Designing a minibinder against an ECF sigma factor

The target, an ECF-subfamily RNA polymerase sigma-70 factor from Eubacteriales, offers a helical surface where leucines, isoleucines and aromatic rings lie among charged side chains. A binder has to cover the greasy parts without burying a charge that has no partner. Here a script tries replacements in a 73-residue minibinder, each time on the working design, the best one so far. All structures and changes in binding are computed, not measured.

Target sequence: MEDLQIIELYWQRKESAIHESRNKYGGYCSAIANNILHSAEDSEECVNDTWFRAWNAMPPEKPSRLAVFLGRITRNLAIDRYRRDRSQKFGGGQTALCLDELGECIGEESPIEDRIALKELIDVFLHSLPEKNRKLFLLRYWYMMPVAEIAKRNNMSEGAVKMILQRVRNKLKDYLEQEGVGV

Starting binder: MEEYLDKMDDKSKREFYSYGLVAVITGNIELLEKIYDAPDNFMEKAAATDDDDEEIKELFQELLKEMKELVSQ

Backbone model:
């Protein structure tokens, strides 16, 4: 079915418009969503939402190229979902809190021109720590885990977790200063 | 992801964590996002291996190479 015929079905409020859109452009929209989300389930949901968005947009929208119109809706929905999943996966506010904690302890850093050298310093530092301290540090700063959850998972008080993390941050600061990394 | 890390040798686990911590310690949000996306491809491919430990270890070495390249940019 031609694009103009499908658009007319939307304007006539005929639900067959959705079936014709899916038949002609379902694969195209699915590829767009998958390139962003890398999840068949999430992509299918975004593609299904695309049809409802098109249904509510036409009328009054009357695109000259239906593929471009539908693809833009799908891309925007996939990007919005990607951003929500990222915020939830990283704990949103926990990422900012973790970065602030490290910034307060490490201080102002010079531009990092040799990130591989810094990676080697970090590796040595981590493996100089007692295993328990290393585990807690990774849970907090690699995994962005809330302190309350770290405490529960490890059968510790929150105060004990915070104290260990502060001690490790202080050691990291001293280590980096000693190695000539900007503080 | 922890289940796959438990299968890896200590050197590989050290590499994995130290590459990610570069992004966190420098506060480089763009690098952090890229580093945290890299494991998603590994996990998808590893799930397709039918739990073949040797293939999973090989895929993990590819992940480490990707993370190194991201850090080196």

Trial 1. In the E15S+Y36K variant, the predicted interaction with the target is greatly weakened. Binder E15 forms a salt bridge with target K119, which serine only grazes. Binder Y36, in the third helix, rests against target F90 and W142 and hydrogen-bonds to the W142 backbone, whereas lysine finds no lasting partner. The binder also repositions. Losing a ring from an aromatic patch is a plausible cause, though the two replacements are not separated.

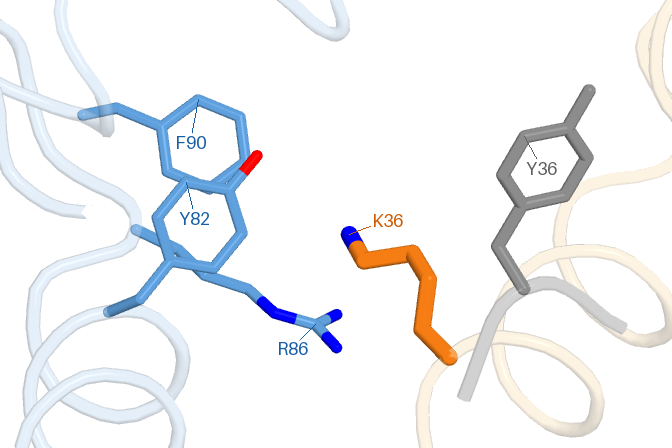
Y36K near target Y82, R86 and F90, with the old binder laid onto the new pose (old side chain gray, new orange, target residues blue). Only one of the repeated predictions is pictured each time, with dashes for its possible hydrogen bonds; only those that persist from model to model count as bonds in the text.

Trial 2. Under E2L+L31Y, predicted binding is far worse. In the first helix, binder E2 pairs with target R153, a salt bridge leucine cannot make. Binder L31 leans on target R115, where tyrosine may be too bulky. The variant has no reliable modelled placement, so both explanations are guesses.

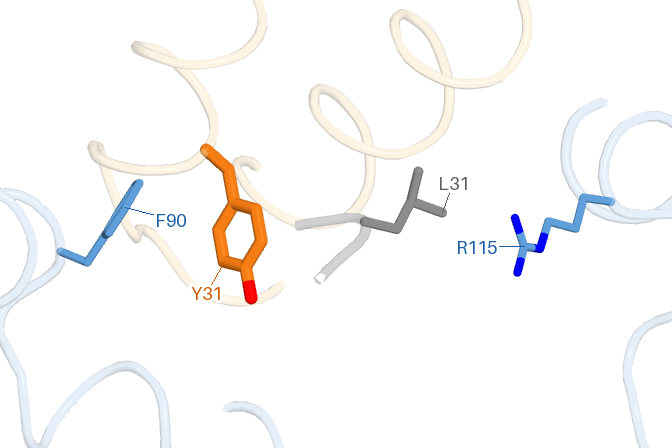
L31Y with target F90 and R115, the variant laid onto the earlier design's pose.

Trial 3. The binder with G20L+D40Y is predicted to be a much weaker hit than the working design. Leucine presses against target W142, which binder G20 only brushes, and tyrosine trades D40's salt bridge with target K89 for contact with R83. The binder moves, and its Y17 loses target Y143. The added bulk may displace existing contacts.

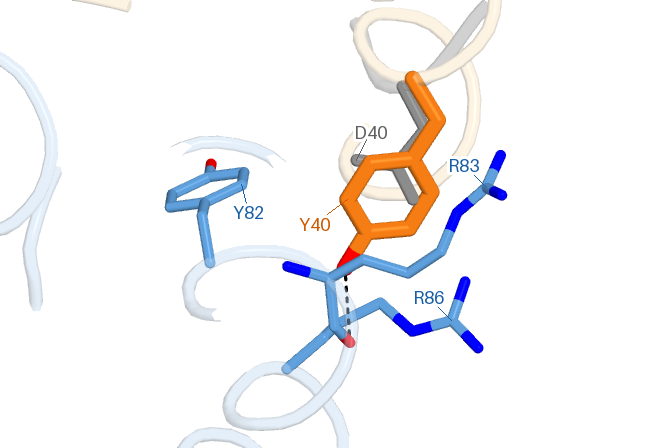
D40Y near target Y82, R83 and R86, with the old binder laid onto the new pose.

Trial 4. Relative to the working design, R14I+S18M is expected to make a far poorer binder. In the second helix, binder R14 forms a salt bridge with target D123 and a hydrogen bond to H127. Isoleucine touches L126 and H127 but makes neither bond. Methionine extends position 18's reach from target K119 to I122 and D123, while the binder shifts and its E15 loses the K119 salt bridge. Extra greasy contact apparently cannot repay the lost polar pairs.

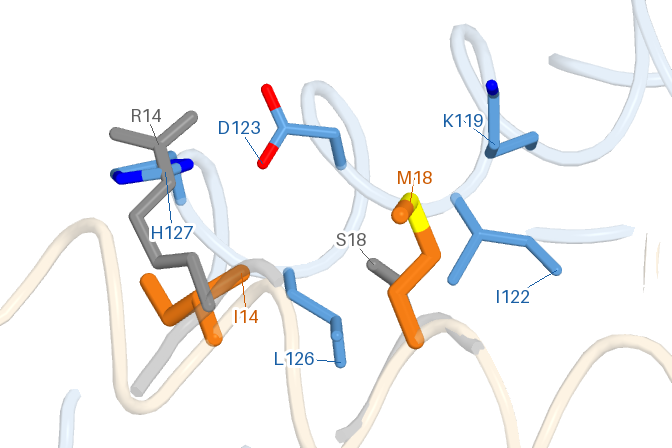
R14I+S18M with target K119, I122, D123, L126 and H127, the old binder laid onto the new pose.

Trial 5. In the Y36W+S72A variant, the modelled interaction is preserved. Tryptophan leaves target F90 and W142 for R86 and M144, and alanine, in the fourth helix, settles against target I116, which serine hardly reaches. Binder D40 and E44 gain salt bridges to target R83, while Q73 loses its hydrogen bond to R115. Gains and losses seem to cancel, and the starting design stays.

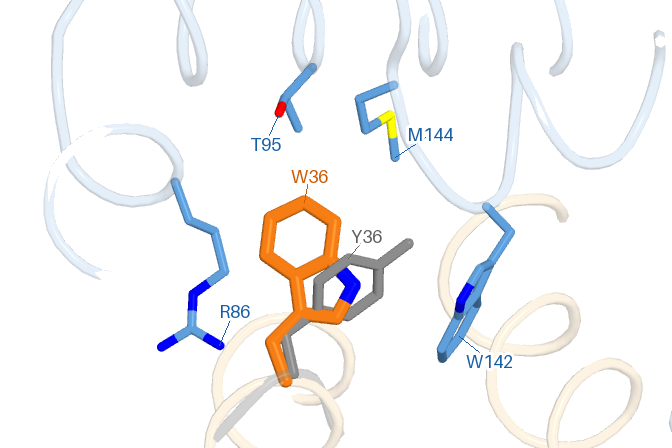
Y36W with target R86, T95, W142 and M144, the old binder laid onto the new pose.

Trial 6. Under E15S+V24T, predicted binding is better. Serine hydrogen-bonds to target K119 in place of the salt bridge and removes a negative charge near target E120. Binder V24 lies against target L102, Y141 and M144. Threonine, similar in shape, touches L99 and L102 and adds a hydrogen bond to the Y141 backbone, as the binder resettles. Either replacement could be responsible, and both enter the working design. The presence of E15S here suggests that Y36K was the liability in trial 1.

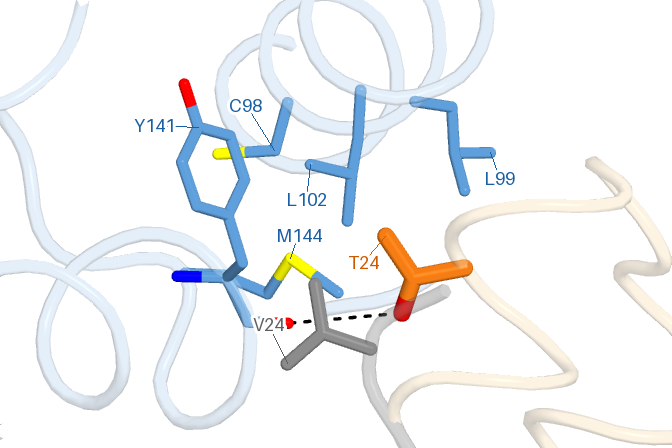
V24T among target C98, L99, L102, Y141 and M144.

Trial 7. The binder with E3D+Y36F is a comparable hit to the working design in the prediction. Binder position 3 switches from target N35 to a hydrogen bond with H38. Phenylalanine keeps Y36's contacts with target R86 and F90, gives up W142 and its backbone hydrogen bond, and picks up M144. The ring seems to matter more than the hydroxyl. Neither replacement is kept.

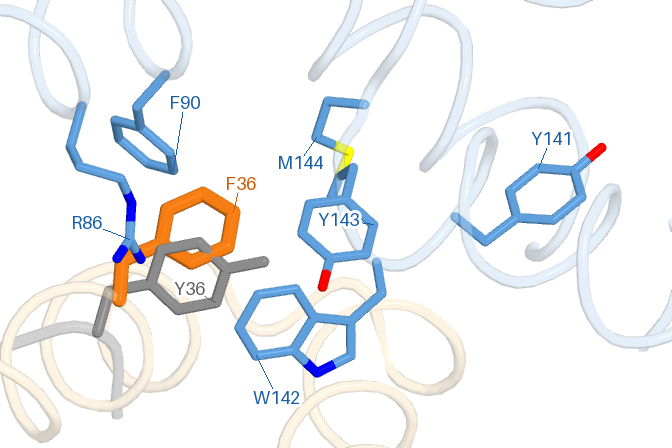
Y36F with target R86, F90, Y141, W142, Y143 and M144.

Trial 8. Relative to the working design, Y17I+S18D yields a much poorer predicted binder. Binder Y17 spans target L138, W142 and Y143 and hydrogen-bonds to Y143, but isoleucine retains only L138. Binder S18 hydrogen-bonds to the backbone of target D123, whereas aspartate loses that bond and sets one negative charge beside another. Both changes look costly.

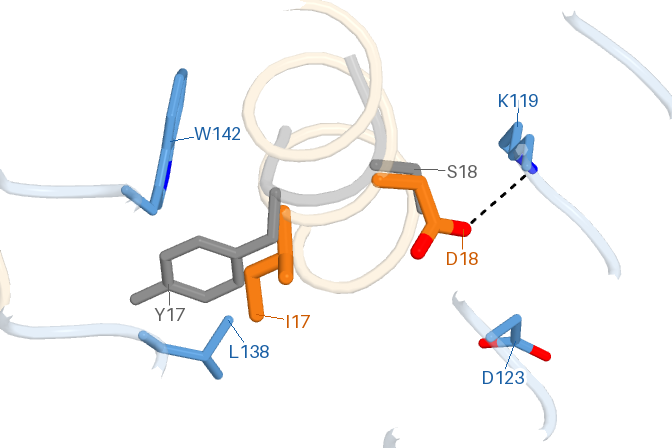
Y17I+S18D with target K119, D123, L138 and W142, the old binder laid onto the new pose.

Trial 9. In the F16W+Y36F variant, the computed interaction is severely weakened. Binder F16 and Y36 both touch target W142 beforehand, and the variant cannot be placed with confidence. Since Y36F was tolerated in trial 7, suspicion falls on the larger ring at 16, alone or in combination.

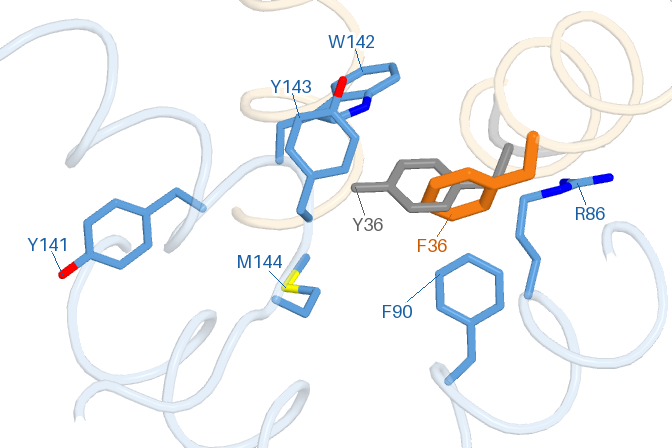
Y36F with target R86, F90, Y141, W142, Y143 and M144, the variant laid onto the earlier design's pose.

Trial 10. Under E2D+L31E, binding is predicted to be much worse. Binder E2 now reaches target H38 and Y143, perhaps too far for the shorter aspartate. Glutamate at 31 might seem to suit target R115, but it removes a leucine that could also support the binder's fold. No dependable complex emerges to test either idea, and the same two positions are confounded as in trial 2.

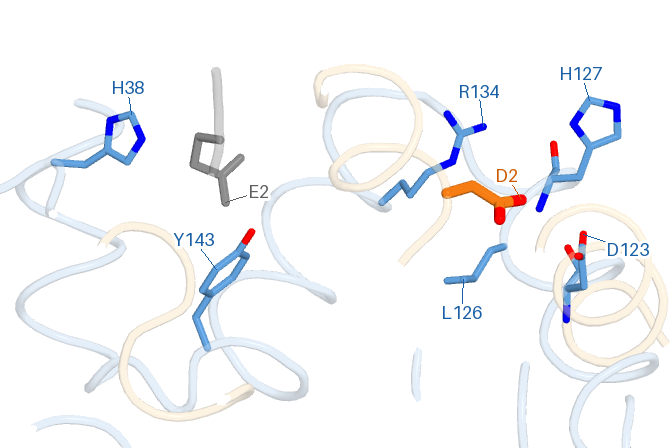
E2D with target H38, D123, L126, H127, R134 and Y143, the variant laid onto the earlier design's pose.

Trial 11. The binder with R14Y+Y36W is modelled as a hit on par with the working design. Tyrosine at 14 gives up the salt bridge to target D123 but stays against H127 and hydrogen-bonds to R134. Unlike isoleucine in trial 4, it offers a long side chain with a polar tip, which may compensate. Tryptophan at 36 keeps target R86 and W142 and swaps F90 for M144. The working design is unchanged.

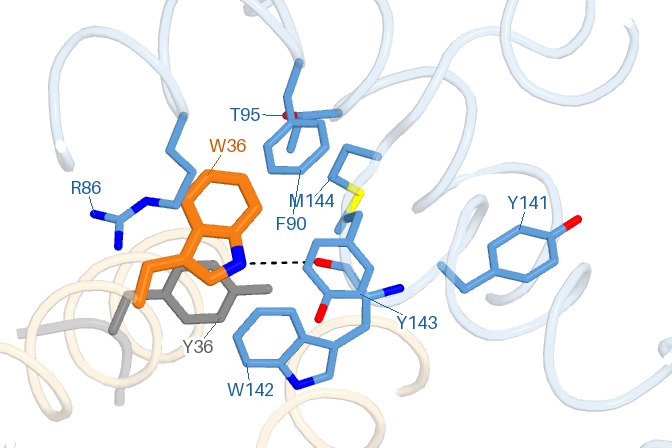
Y36W with target R86, F90, T95, Y141, W142, Y143 and M144.

Trial 12. Relative to the working design, L21A+A23T is expected to bind far more poorly. Binder L21 fills a hydrophobic pocket formed by target I122, L126, F137 and Y141, while A23 only skims target L99. Alanine would probably leave that pocket hollow, and the branched threonine may strain the helix. The variant's position is too uncertain to tell.

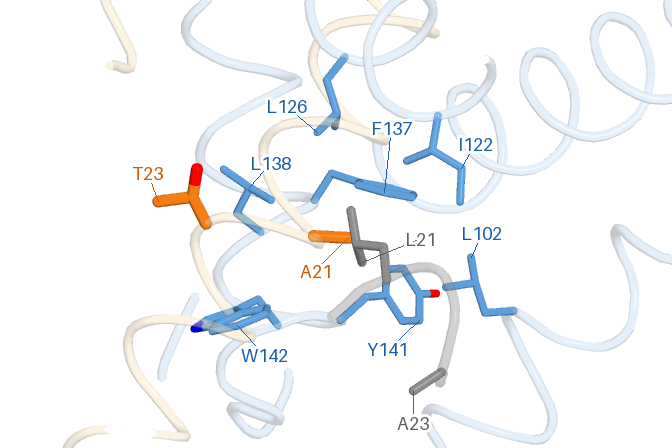
L21A+A23T with target L102, I122, L126, F137, L138, Y141 and W142, the variant laid onto the earlier design's pose.

Trial 13. In the P39A+M67V variant, the predicted interaction is strengthened. Binder P39 grazes target Y82 and its replacement grazes W142, while M67's faint contact with W142 disappears. These contacts do not explain the gain. Removing a proline may relax the third helix, or valine may alter the binder's internal packing. Elsewhere, binder E2 regains its salt bridge with target R153 and L21 reaches L138. Both replacements are carried forward.

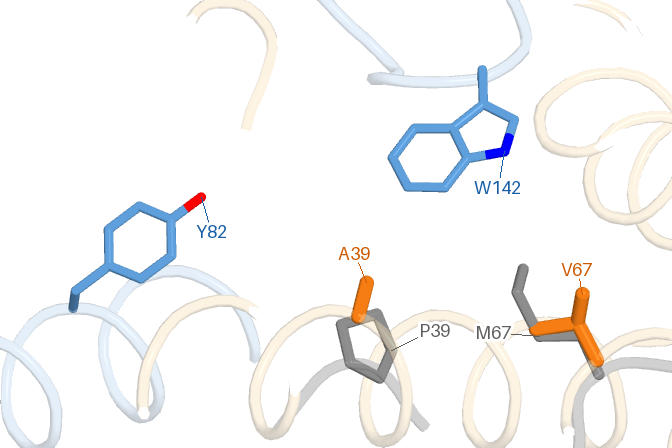
P39A+M67V near target Y82 and W142.

Trial 14. Under Y17T+L31A, modelled binding is far worse. Threonine at 17 keeps target L138 and makes a backbone hydrogen bond with W142, but loses the ring's contacts with W142 and Y143. Alanine at 31 drops an already faint contact with target R115, and binder E2 loses R153. As in trial 8, a smaller residue at 17 accompanies a large loss, which points to the tyrosine without isolating it.

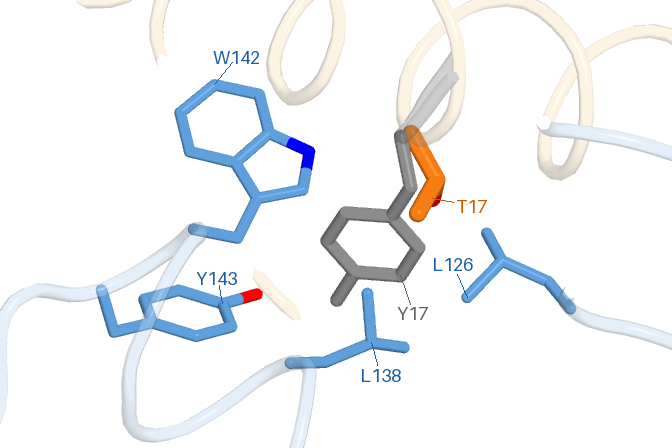
Y17T with target L126, L138, W142 and Y143.

Trial 15. The binder with E44R+S72K is predicted to be about as good a hit as the working design. Arginine removes E44's salt bridge with target R83 and sits near the like-charged K89, while lysine at 72 keeps serine's contact with target I116. The charge reversal seems to cost little, perhaps because water screens it. The pair is not adopted.

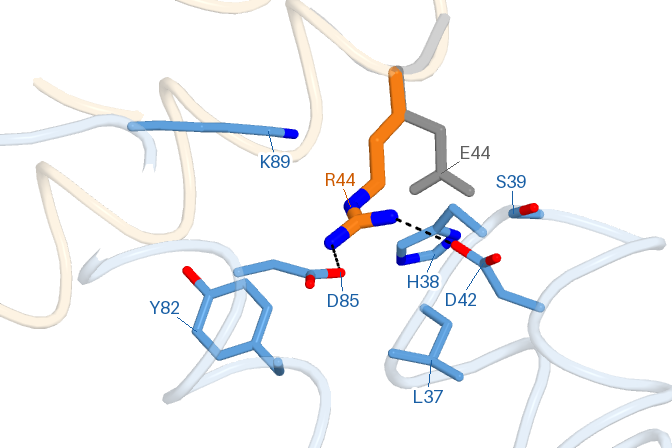
E44R with target L37, H38, S39, D42, Y82, D85 and K89, the old binder laid onto the new pose.

The best design overall comes from trial 13 and carries E15S+V24T+P39A+M67V. Its interface is modelled with confidence, and it is predicted to bind far better than the starting design.

Final binder: MEEYLDKMDDKSKRSFYSYGLVATITGNIELLEKIYDAADNFMEKAAATDDDDEEIKELFQELLKEVKELVSQ

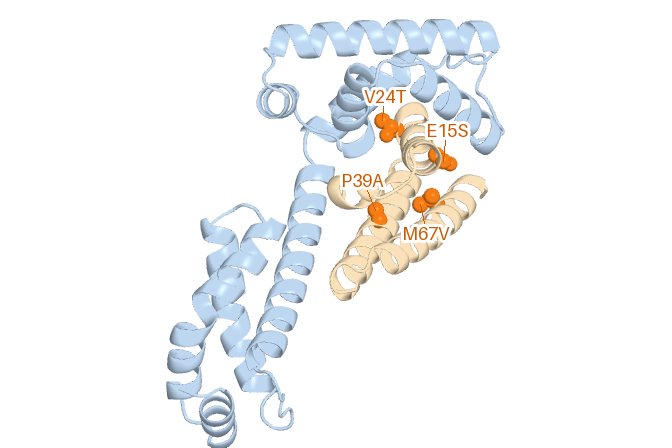
The final complex, target pale blue and binder pale orange, with side chains that differ from the start as orange spheres.

The predictions favor a binder whose second helix carries the interface. It places L21 in the hydrophobic pocket around target I122, L126, F137 and Y141, with V22 and I25 covering nonpolar surface nearby. Binder F16 and Y17 meet target W142, and Y17 also bonds to Y143. In the third helix, position 36 suits an aromatic ring, whether tyrosine, phenylalanine or tryptophan.

Around this core, the models favor well-placed polar groups: arginine or tyrosine at binder position 14 near target H127, serines at 15 and 18 by K119 and D123, and threonine at 24 bonding to the Y141 backbone. Alanine at 39 and valine at 67 are favored as a pair, while 44 and 72 appear permissive.

Since every trial changed two residues, the warnings are inferences. The predictions argue against shrinking binder positions 17 or 21, adding bulk at 16 or 20, putting methionine or aspartate at 18, using lysine at 36, and replacing E2 and L31 together.